A Nanobody Against a Bacterial PadR Family Transcriptional Regulator, Round by Round

The target is a PadR family transcriptional regulator from bacteria, possibly a single domain of it, and the binder is a nanobody.

Target sequence: MPGAKPAAAARTDALLRGTLDLLILRSLRGVERHGYGIAEWIEAATGDELRILEGTIYPALHRMEKRGWIRSQWGPSENNRRAKFYALTEEGERRQEDELDRWRRYAAAMERALAVAVEVAPRSGATVPAT

Starting binder sequence: QVQLVESGGGLVQAGGSLRLSCAASGSISSIYSRGWYRQAPGKQRELVAAIRSRGFINYADSVKGRFTLSRDNAKNTVYLQMNSLKPEDTAVYYCNVWGLGDYWGQGTQVTVSS

Backbone model:
Amino acid sequence: MPGAKPAAAARTDALLRGTLDLLILRSLRGVERHGYGIAEWIEAATGDELRILEGTIYPALHRMEKRGWIRSQWGPSENNRRAKFYALTEEGERRQEDELDRWRRYAAAMERALAVAVEVAPRSGATVPAT
Amino acid sequence: QVQLVESGGGLVQAGGSLRLSCAASGSISSIYSRGWYRQAPGKQRELVAAIRSRGFINYADSVKGRFTLSRDNAKNTVYLQMNSLKPEDTAVYYCNVWGLGDYWGQGTQVTVSS
């Protein structure tokens, strides 16, 4: 399972950031959300496999706003508290399409590599799948 | 591009009413919020009322119960009915359409005399 990554292992922040960026853009397709709403959407959409902390999501939102992919507007939330609401820009919509295409190509390449049969000496009593 | 046409501002006595209108024309492909902001001299622009993407309407606390935001989707128009006006409501009122772009009207002056 993931999550057992050693403390010394370097993470490729660009890859992880690209994945988070895509999910944020996806959460905002056709709708506005405040930051908590974006995090909730991502957790629900990924079956709770990704828990997004405030220390992670707000820096991403800030960076993406500076790049012009999303924009924000202050307003009261349904709980009568001030919240920043985020929405896609036109550039953000185009960016979502590009990032989704890149992810699909990446995921397909990974699936092909992982589907390659690996020769393993049979163990006693084990069934070796036909190839 | 979106063009916003505002109307309905003016001078009114305290306790009076005004109705602001904002008609949007042009190509609007995605709208997440529509509403009104205001700016009094020397103050920052503040939200007055907005219809959000899920259809609920946000009001500033200072106008709740006195102002009513409504829309006519067929005419692509939002209205702000302002009742029981007070001198502190004096400001330039700006229509805002927020979606894939962020569009603002030129502003209309509302002046409430005591």

The structures and binding outcomes below are all computed, plausible estimates from a prediction model rather than laboratory measurements. Residues are numbered sequentially along each chain as shown.

Round 1. The replacements are W98G/L100K, both in the third binding loop (CDR3) of the starting design. The binder's Trp98 packs against the target's Glu32, Phe85, Tyr86, Ala87 and the stretch Arg71 to Gln73; Leu100 lies against Thr89, Glu90 and Glu93. With W98G/L100K, the predicted association with the target seems to deteriorate badly, so the starting design remains the best design so far. The model offers no trustworthy placement for the new residues. Glycine has no side chain to replace the broad indole, a likely contributor, though the two changes cannot be separated.

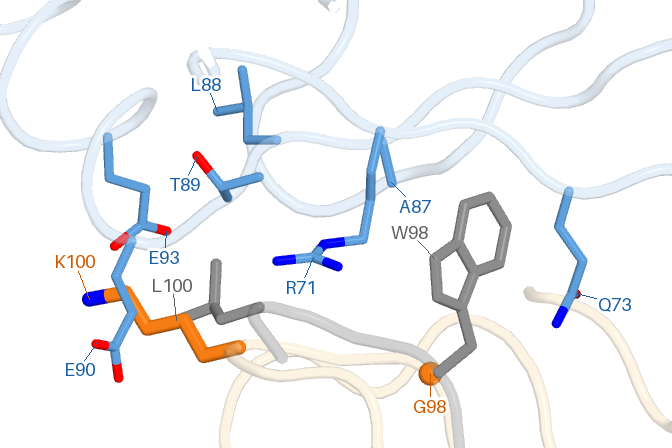
Close-up of W98G/L100K laid onto the earlier design's pose, with the old side chains gray, the new ones orange, and target residues including Arg71, Gln73, Ala87 and Glu93 blue. Each close-up shows one of several predicted models, with close polar atoms joined by dashes; a bond that most other predictions lack is treated as absent in the text.

Round 2. The replacements are R52K/S53N, in the second loop (CDR2). The binder's Arg52 forms a salt bridge with the target's Glu32, a hydrogen bond with Gln73, and packing contacts with Glu32 and Phe85. Ser53 uses its backbone to hydrogen-bond Glu32. The annotation for R52K/S53N would read: probably a much worse binder, by prediction. The starting design is kept. The new contacts cannot be read reliably. Lysine keeps the positive charge but lacks arginine's flat, multiply bonding head group, which may matter here.

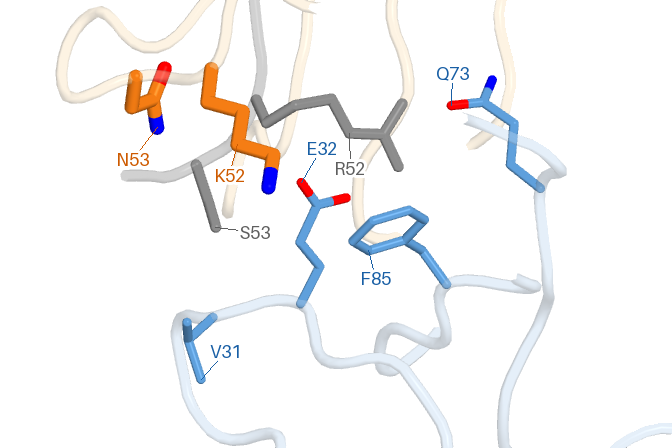
Close-up of R52K/S53N laid onto the earlier design's pose, near the target's Val31, Glu32, Gln73 and Phe85.

Round 3. The replacements are Y32F/F56M. Tyr32, in the first loop (CDR1), packs on the target's Gly30, Val31, Glu32 and Ala87; Phe56, in CDR2, packs on Glu78. Here is how the Y32F/F56M variant fares: it is predicted to bind the target far worse, and the starting design stands. Its interface is not modelled confidently. One change removes a hydroxyl and the other an aromatic ring, but the known contacts do not show which loss matters.

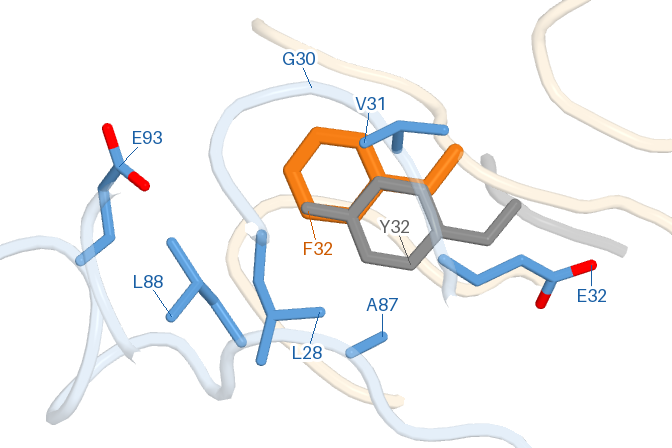
Close-up of Y32F, with target residues including Gly30, Val31, Glu32 and Ala87.

Round 4. The replacements are L100F/G101I, neighbors in CDR3. Leu100 packs on the target's Thr89, Glu90 and Glu93, while Gly101 makes only slight contact with Arg71. The L100F/G101I variant is predicted to be a far weaker binder than the best design so far, which is still the starting one. No dependable new contacts emerge. Both replacements add bulk, and neither offers a charge to the target's two glutamates; crowding is a plausible cause.

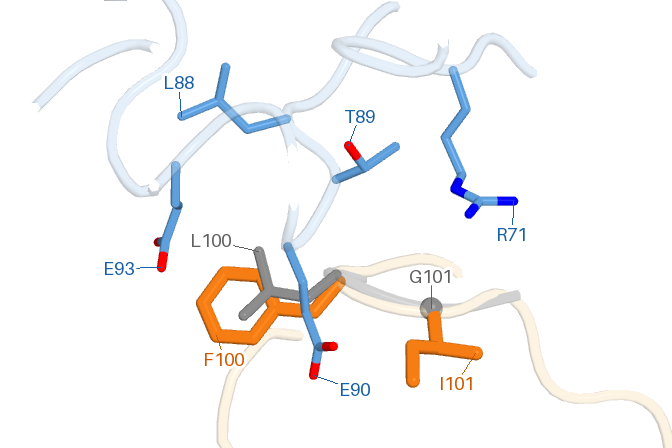
Close-up of L100F/G101I laid onto the earlier design's pose, near the target's Arg71, Leu88, Thr89, Glu90 and Glu93.

Round 5. The replacements are S53N/D102A. Ser53 in CDR2 makes its backbone hydrogen bond to the target's Glu32, and Asp102 in CDR3 packs on Arg71. In the S53N/D102A variant, the predicted interaction with the target is greatly weakened, and the starting design is retained. The modelled pose is too uncertain to interpret. Alanine removes a negative charge beside the target's positive Arg71, which may contribute, but S53N could be equally responsible.

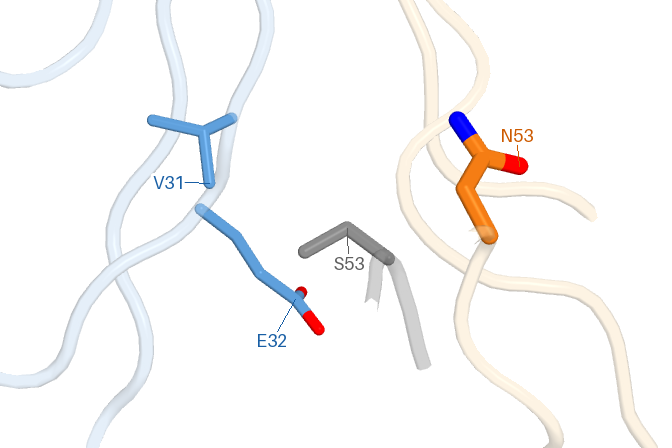
Close-up of S53N laid onto the earlier design's pose, near the target's Val31 and Glu32.

Round 6. The replacements are S33G/L100I. Ser33 in CDR1 lies at the edge of contact with the target's Glu32 and Gln73; Leu100 packs on Thr89, Glu90 and Glu93. With S33G/L100I in place, the binder appears to underperform the best design so far by a wide predicted margin, and the starting design carries on. New contacts cannot be assigned. Isoleucine is nearly leucine's equal in size and polarity, so the contacts give no clear explanation for so large a drop.

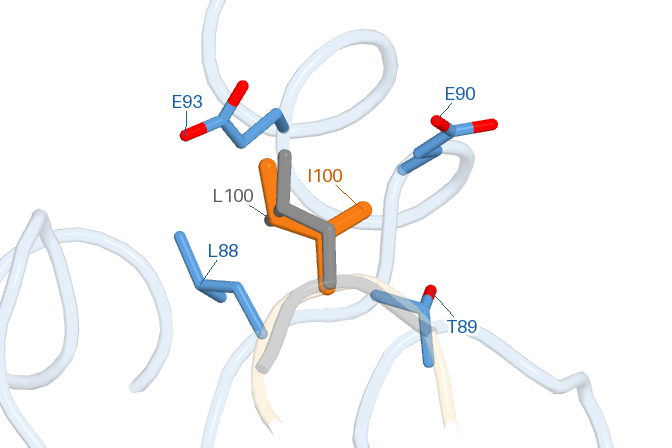
Close-up of L100I laid onto the earlier design's pose, near the target's Leu88, Thr89, Glu90 and Glu93.

Round 7. The replacements are N58I/L100Y. Asn58 in CDR2 packs on the target's Pro76, and its side chain hydrogen-bonds that residue's backbone. Leu100 packs on Thr89, Glu90 and Glu93. With N58I/L100Y, the predicted association seems to deteriorate sharply; the starting design stays in front. The variant's contacts remain unresolved. Isoleucine cannot make asparagine's hydrogen bond, which may be part of the cost, but tyrosine's added bulk is also a candidate.

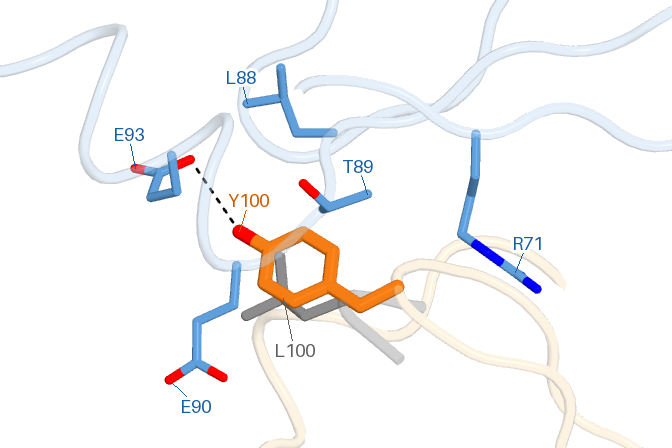
Close-up of L100Y, with the target's Arg71, Leu88, Thr89, Glu90 and Glu93.

Round 8. The replacements are R52M/L100W. Arg52 holds the target's Glu32 by a salt bridge and Gln73 by a hydrogen bond, and also packs on Phe85; Leu100 rests on Thr89, Glu90 and Glu93. A fair annotation for R52M/L100W is: probably a much worse binder, as predicted. The starting design is unchanged. The model does not settle on a reliable arrangement. Methionine is uncharged and cannot form the salt bridge, a likely contributor alongside the much larger residue at 100.

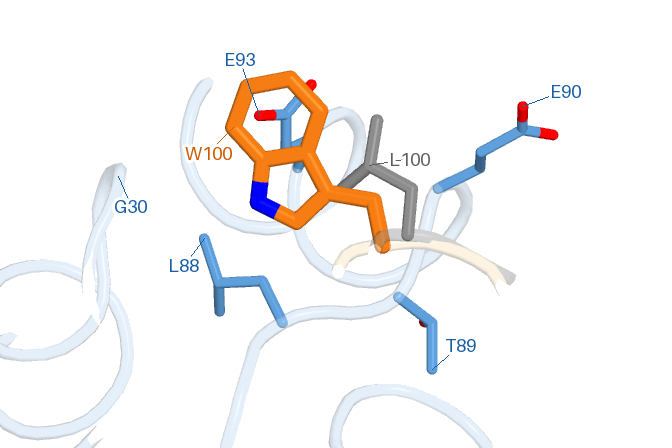
Close-up of L100W laid onto the earlier design's pose, near target residues including Leu88, Thr89, Glu90 and Glu93.

Round 9. The replacements are Y32R/L100M. Tyr32 packs on the target's Gly30, Val31, Glu32 and Ala87, and Leu100 on Thr89, Glu90 and Glu93. As for how the Y32R/L100M variant behaves, it is predicted to bind the target worse, though the loss is not among the largest. The starting design continues. The new contacts are again unclear. Arginine gives up tyrosine's aromatic ring, which probably hurts the packing.

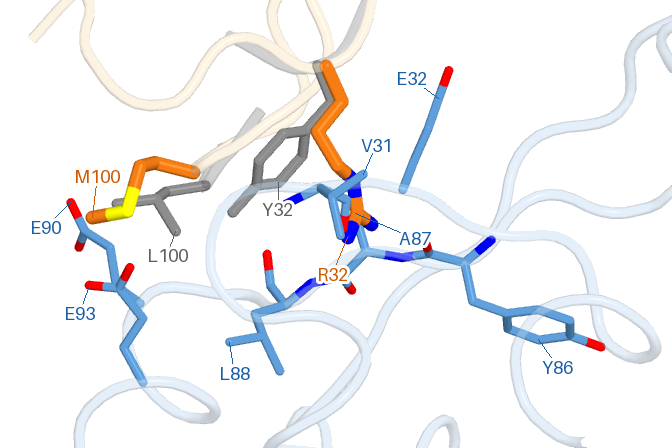
Close-up of Y32R/L100M laid onto the earlier design's pose, near target residues including Val31, Glu32, Ala87 and Glu93.

Round 10. The replacements are A50I/N58G, both in CDR2. Ala50 has no steady contact with the target; Asn58 packs on Pro76 and hydrogen-bonds its backbone. The A50I/N58G variant is predicted to be a stronger binder than the best design so far, and it takes over that role. Ile50 now packs on the target's Pro76, joined by the binder's Phe56, while Gly58 hardly meets it. Hydrogen bonds from Tyr37 and Asn96 to Gln73 disappear. Nonpolar packing on the proline probably compensates, but the credit belongs to the pair.

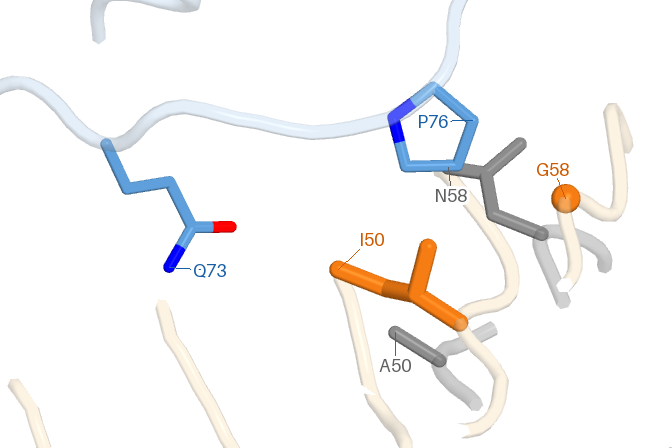
Close-up of A50I/N58G, with the target's Gln73 and Pro76.

Round 11. The replacements are I50F/R52S. Ile50 packs on the target's Pro76; Arg52 packs on Glu32 and Phe85 and hydrogen-bonds Gln73. In the I50F/R52S variant, the predicted interaction is greatly weakened, so the A50I/N58G design is kept. No firm contacts can be reported. Serine is short and uncharged, a poor stand-in for arginine beside the target's acidic Glu32, though the bulkier Phe50 may share the blame.

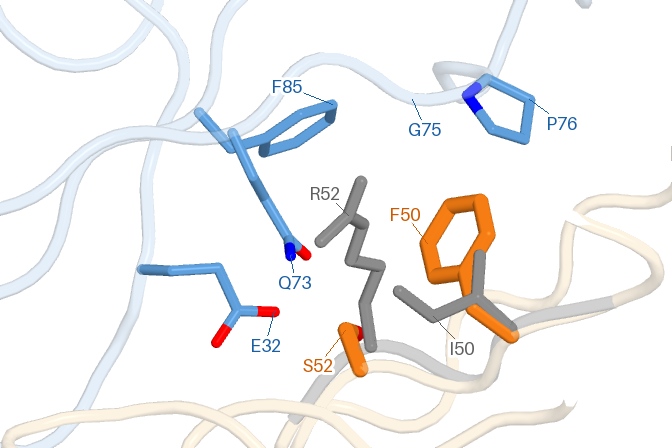
Close-up of I50F/R52S laid onto the earlier design's pose, near target residues including Glu32, Gln73, Pro76 and Phe85.

Round 12. The replacements are Y32F/R52P. Tyr32 packs on the target's Gly30, Val31, Glu32 and Ala87, and Arg52 on Glu32 and Phe85, with a hydrogen bond to Gln73. With Y32F/R52P in place, the binder appears to fall far short of the best design so far, by prediction, and the round 10 design persists. The resulting pose is not credible enough to describe. Proline supplies neither positive charge nor a hydrogen-bonding side chain, a likely part of the loss.

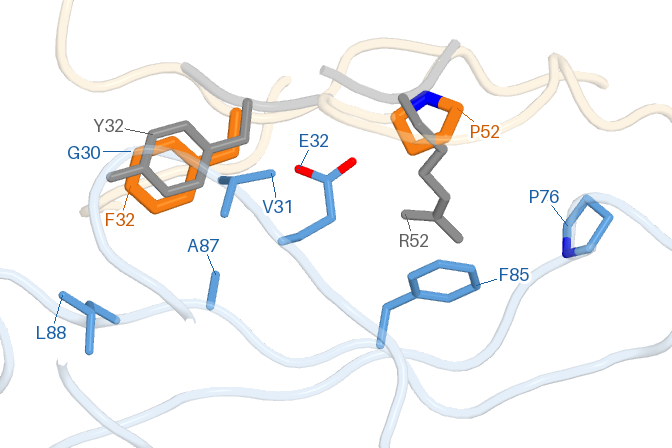
Close-up of Y32F/R52P laid onto the earlier design's pose, near target residues including Val31, Glu32, Phe85 and Ala87.

Round 13. The replacements are S53Y/W98F. Ser53 makes a backbone hydrogen bond to the target's Glu32; Trp98 packs on Glu32, Arg71, Ser72, Gln73, Tyr86 and Ala87. With S53Y/W98F, the predicted association seems to improve, and this variant becomes the best design so far. Tyr53 keeps the backbone bond and adds packing on Val31 and Glu32. Phe98 gives up Glu32 but meets Phe85. Tyr37 and Asn96 regain their hydrogen bonds to Gln73. The larger aromatic at 53 likely helps, though the changes are not isolated.

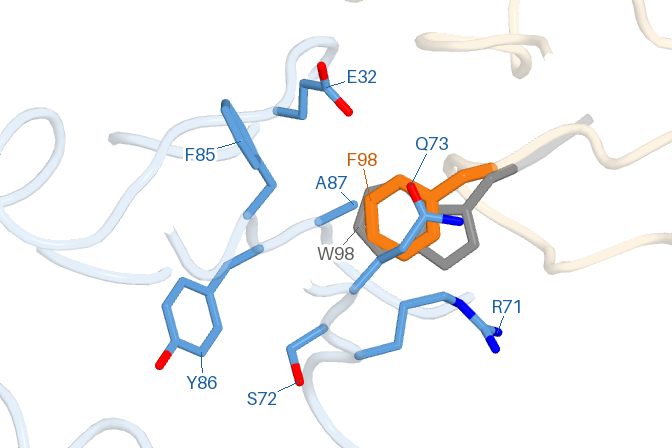
Close-up of W98F, with target residues including Glu32, Gln73, Phe85, Tyr86 and Ala87.

Round 14. The replacements are Y32R/L100I. Tyr32 packs on the target's Gly30, Val31, Glu32 and Ala87. Leu100 now packs on Leu88 and Glu93, and its backbone hydrogen-bonds Arg71. Annotated briefly, Y32R/L100I is probably a much worse binder, according to the prediction; the round 13 design is retained. The altered contacts cannot be trusted. Losing the aromatic ring at 32 is again a reasonable suspect.

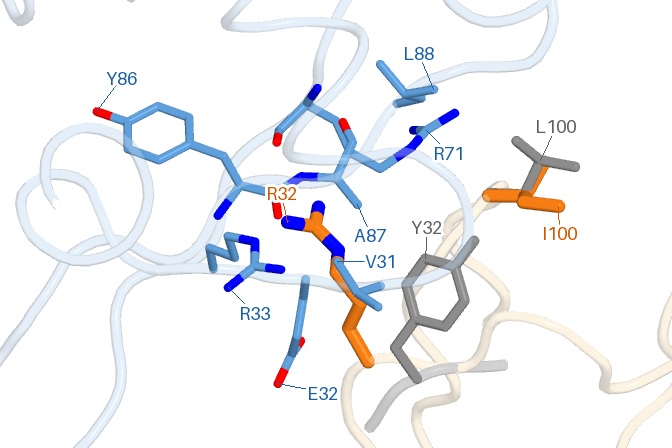
Close-up of Y32R/L100I laid onto the earlier design's pose, near target residues including Val31, Glu32, Arg71 and Ala87.

Round 15. The replacements are F98I/G101K. Phe98 packs on the target's Arg71, Ser72, Gln73, Phe85, Tyr86 and Ala87; Gly101 only grazes Arg71. The F98I/G101K variant, in short, is predicted to bind the target far worse, leaving the round 13 design in place. Its contacts are left undefined. Isoleucine lacks an aromatic face, and Lys101 brings positive charge near the target's Arg71; either could contribute.

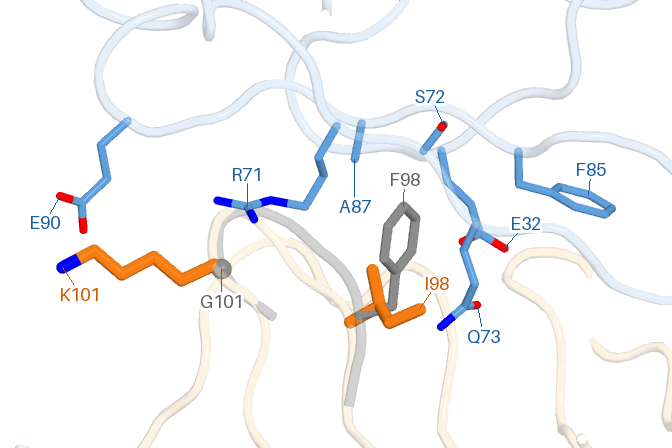
Close-up of F98I/G101K laid onto the earlier design's pose, near target residues including Arg71, Gln73, Phe85 and Ala87.

Round 16. The replacements are Y53S/L100S. Tyr53 packs on the target's Val31 and Glu32 and makes a backbone hydrogen bond to Glu32. Leu100 packs on Leu88 and Glu93, with its backbone bonded to Arg71. The Y53S/L100S variant is predicted to be a weaker binder than the best design so far, so round 13 still supplies the parent. Both backbone bonds survive, but Ser53 loses the packing, Ser100 touches only Thr89 with its side chain, and Asp102 leaves Arg71. Reduced side-chain size probably explains the decline.

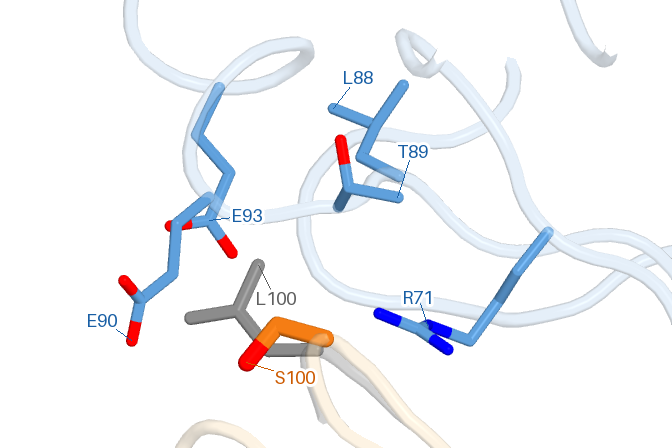
Close-up of L100S, with the target's Arg71, Leu88, Thr89, Glu90 and Glu93.

Round 17. The replacements are N96S/F98Y, both in CDR3. Asn96 hydrogen-bonds the target's Gln73, and Phe98 packs on Arg71, Ser72, Gln73, Phe85, Tyr86 and Ala87. In the N96S/F98Y variant, the predicted interaction is greatly weakened, and the round 13 design remains. The model gives no secure view of the new contacts. Serine is shorter than asparagine, and tyrosine adds a polar hydroxyl to a packed ring; either may be unfavorable.

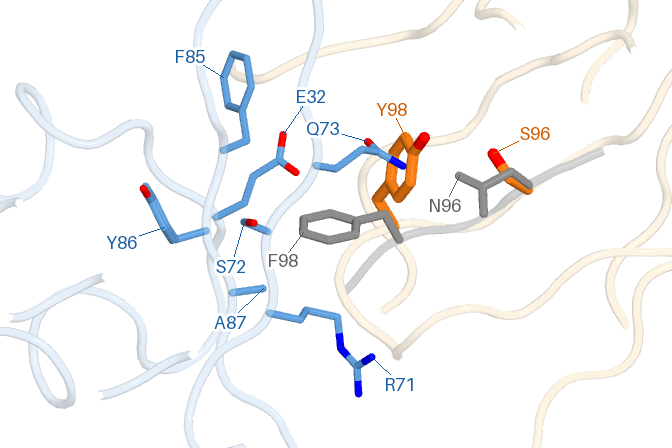
Close-up of N96S/F98Y laid onto the earlier design's pose, near target residues including Arg71, Gln73, Phe85 and Tyr86.

Round 18. The replacements are F98W/L100K. Phe98 packs on the target's Arg71, Ser72, Gln73, Phe85, Tyr86 and Ala87; Leu100 packs on Leu88 and Glu93 and bonds Arg71 through its backbone. With F98W/L100K in place, the binder appears to outbind the best design so far, by prediction, and replaces it. Trp98 adds contact with Glu32, and Lys100 keeps the backbone bond while forming a salt bridge with Glu93. Ser33 gains a hydrogen bond to Gln73; Asp102 loses its packing on Arg71. Opposite charges at 100 and a larger aromatic at 98 both plausibly help, but they arrive together.

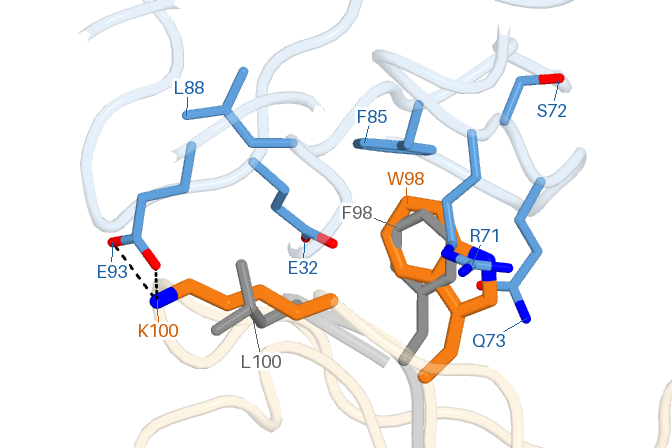
Close-up of F98W/L100K, with target residues including Glu32, Gln73, Phe85 and Glu93.

The overall best is the round 18 design, predicted to bind far better than the starting design, with moderate confidence in its interface. It differs from the start by A50I, S53Y, N58G and L100K; position 98 has returned to tryptophan.

Final binder sequence: QVQLVESGGGLVQAGGSLRLSCAASGSISSIYSRGWYRQAPGKQRELVAIIRYRGFIGYADSVKGRFTLSRDNAKNTVYLQMNSLKPEDTAVYYCNVWGKGDYWGQGTQVTVSS

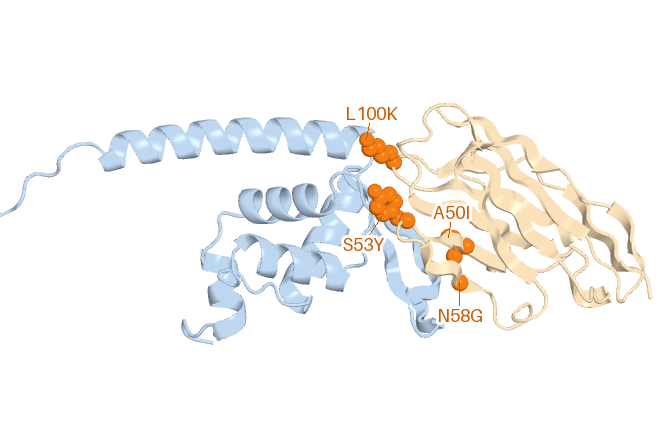
The whole final complex, with the target pale blue, the binder pale orange, and the side chains that differ from the start shown as orange spheres.

What does this target want from a binder? The predictions favor a large, nonpolar aromatic at 98, set against the target's Arg71 to Gln73 and Phe85 to Ala87. Tryptophan and phenylalanine both appear in improved designs, whereas glycine, isoleucine and tyrosine appear only in losing pairs. They also favor arginine at 52, facing Glu32 and Gln73: lysine, methionine, serine and proline all accompany large losses, though never alone.

At 53, tyrosine is favored for its packing on Val31 and Glu32; asparagine and a return to serine both coincide with losses. At 100, lysine suits acidic Glu93, but only with an aromatic at 98, since it also appears in the failed W98G pair. The other residues tried there, mostly nonpolar, all sit in losing pairs. At 50, isoleucine suits Pro76 better than the phenylalanine tried with R52S, and glycine at 58 is acceptable beside Ile50.

Tyr32, Ser33, Asn96 and Gly101 are best left alone on this evidence, as are Phe56 and Asp102, although their replacements were never tested singly. One liability remains untested: the binder's Arg54 lies near the target's like-charged Arg33. Above all, the predictions advise against trimming the aromatic at 98, removing the arginine at 52, or adding bulk at 101.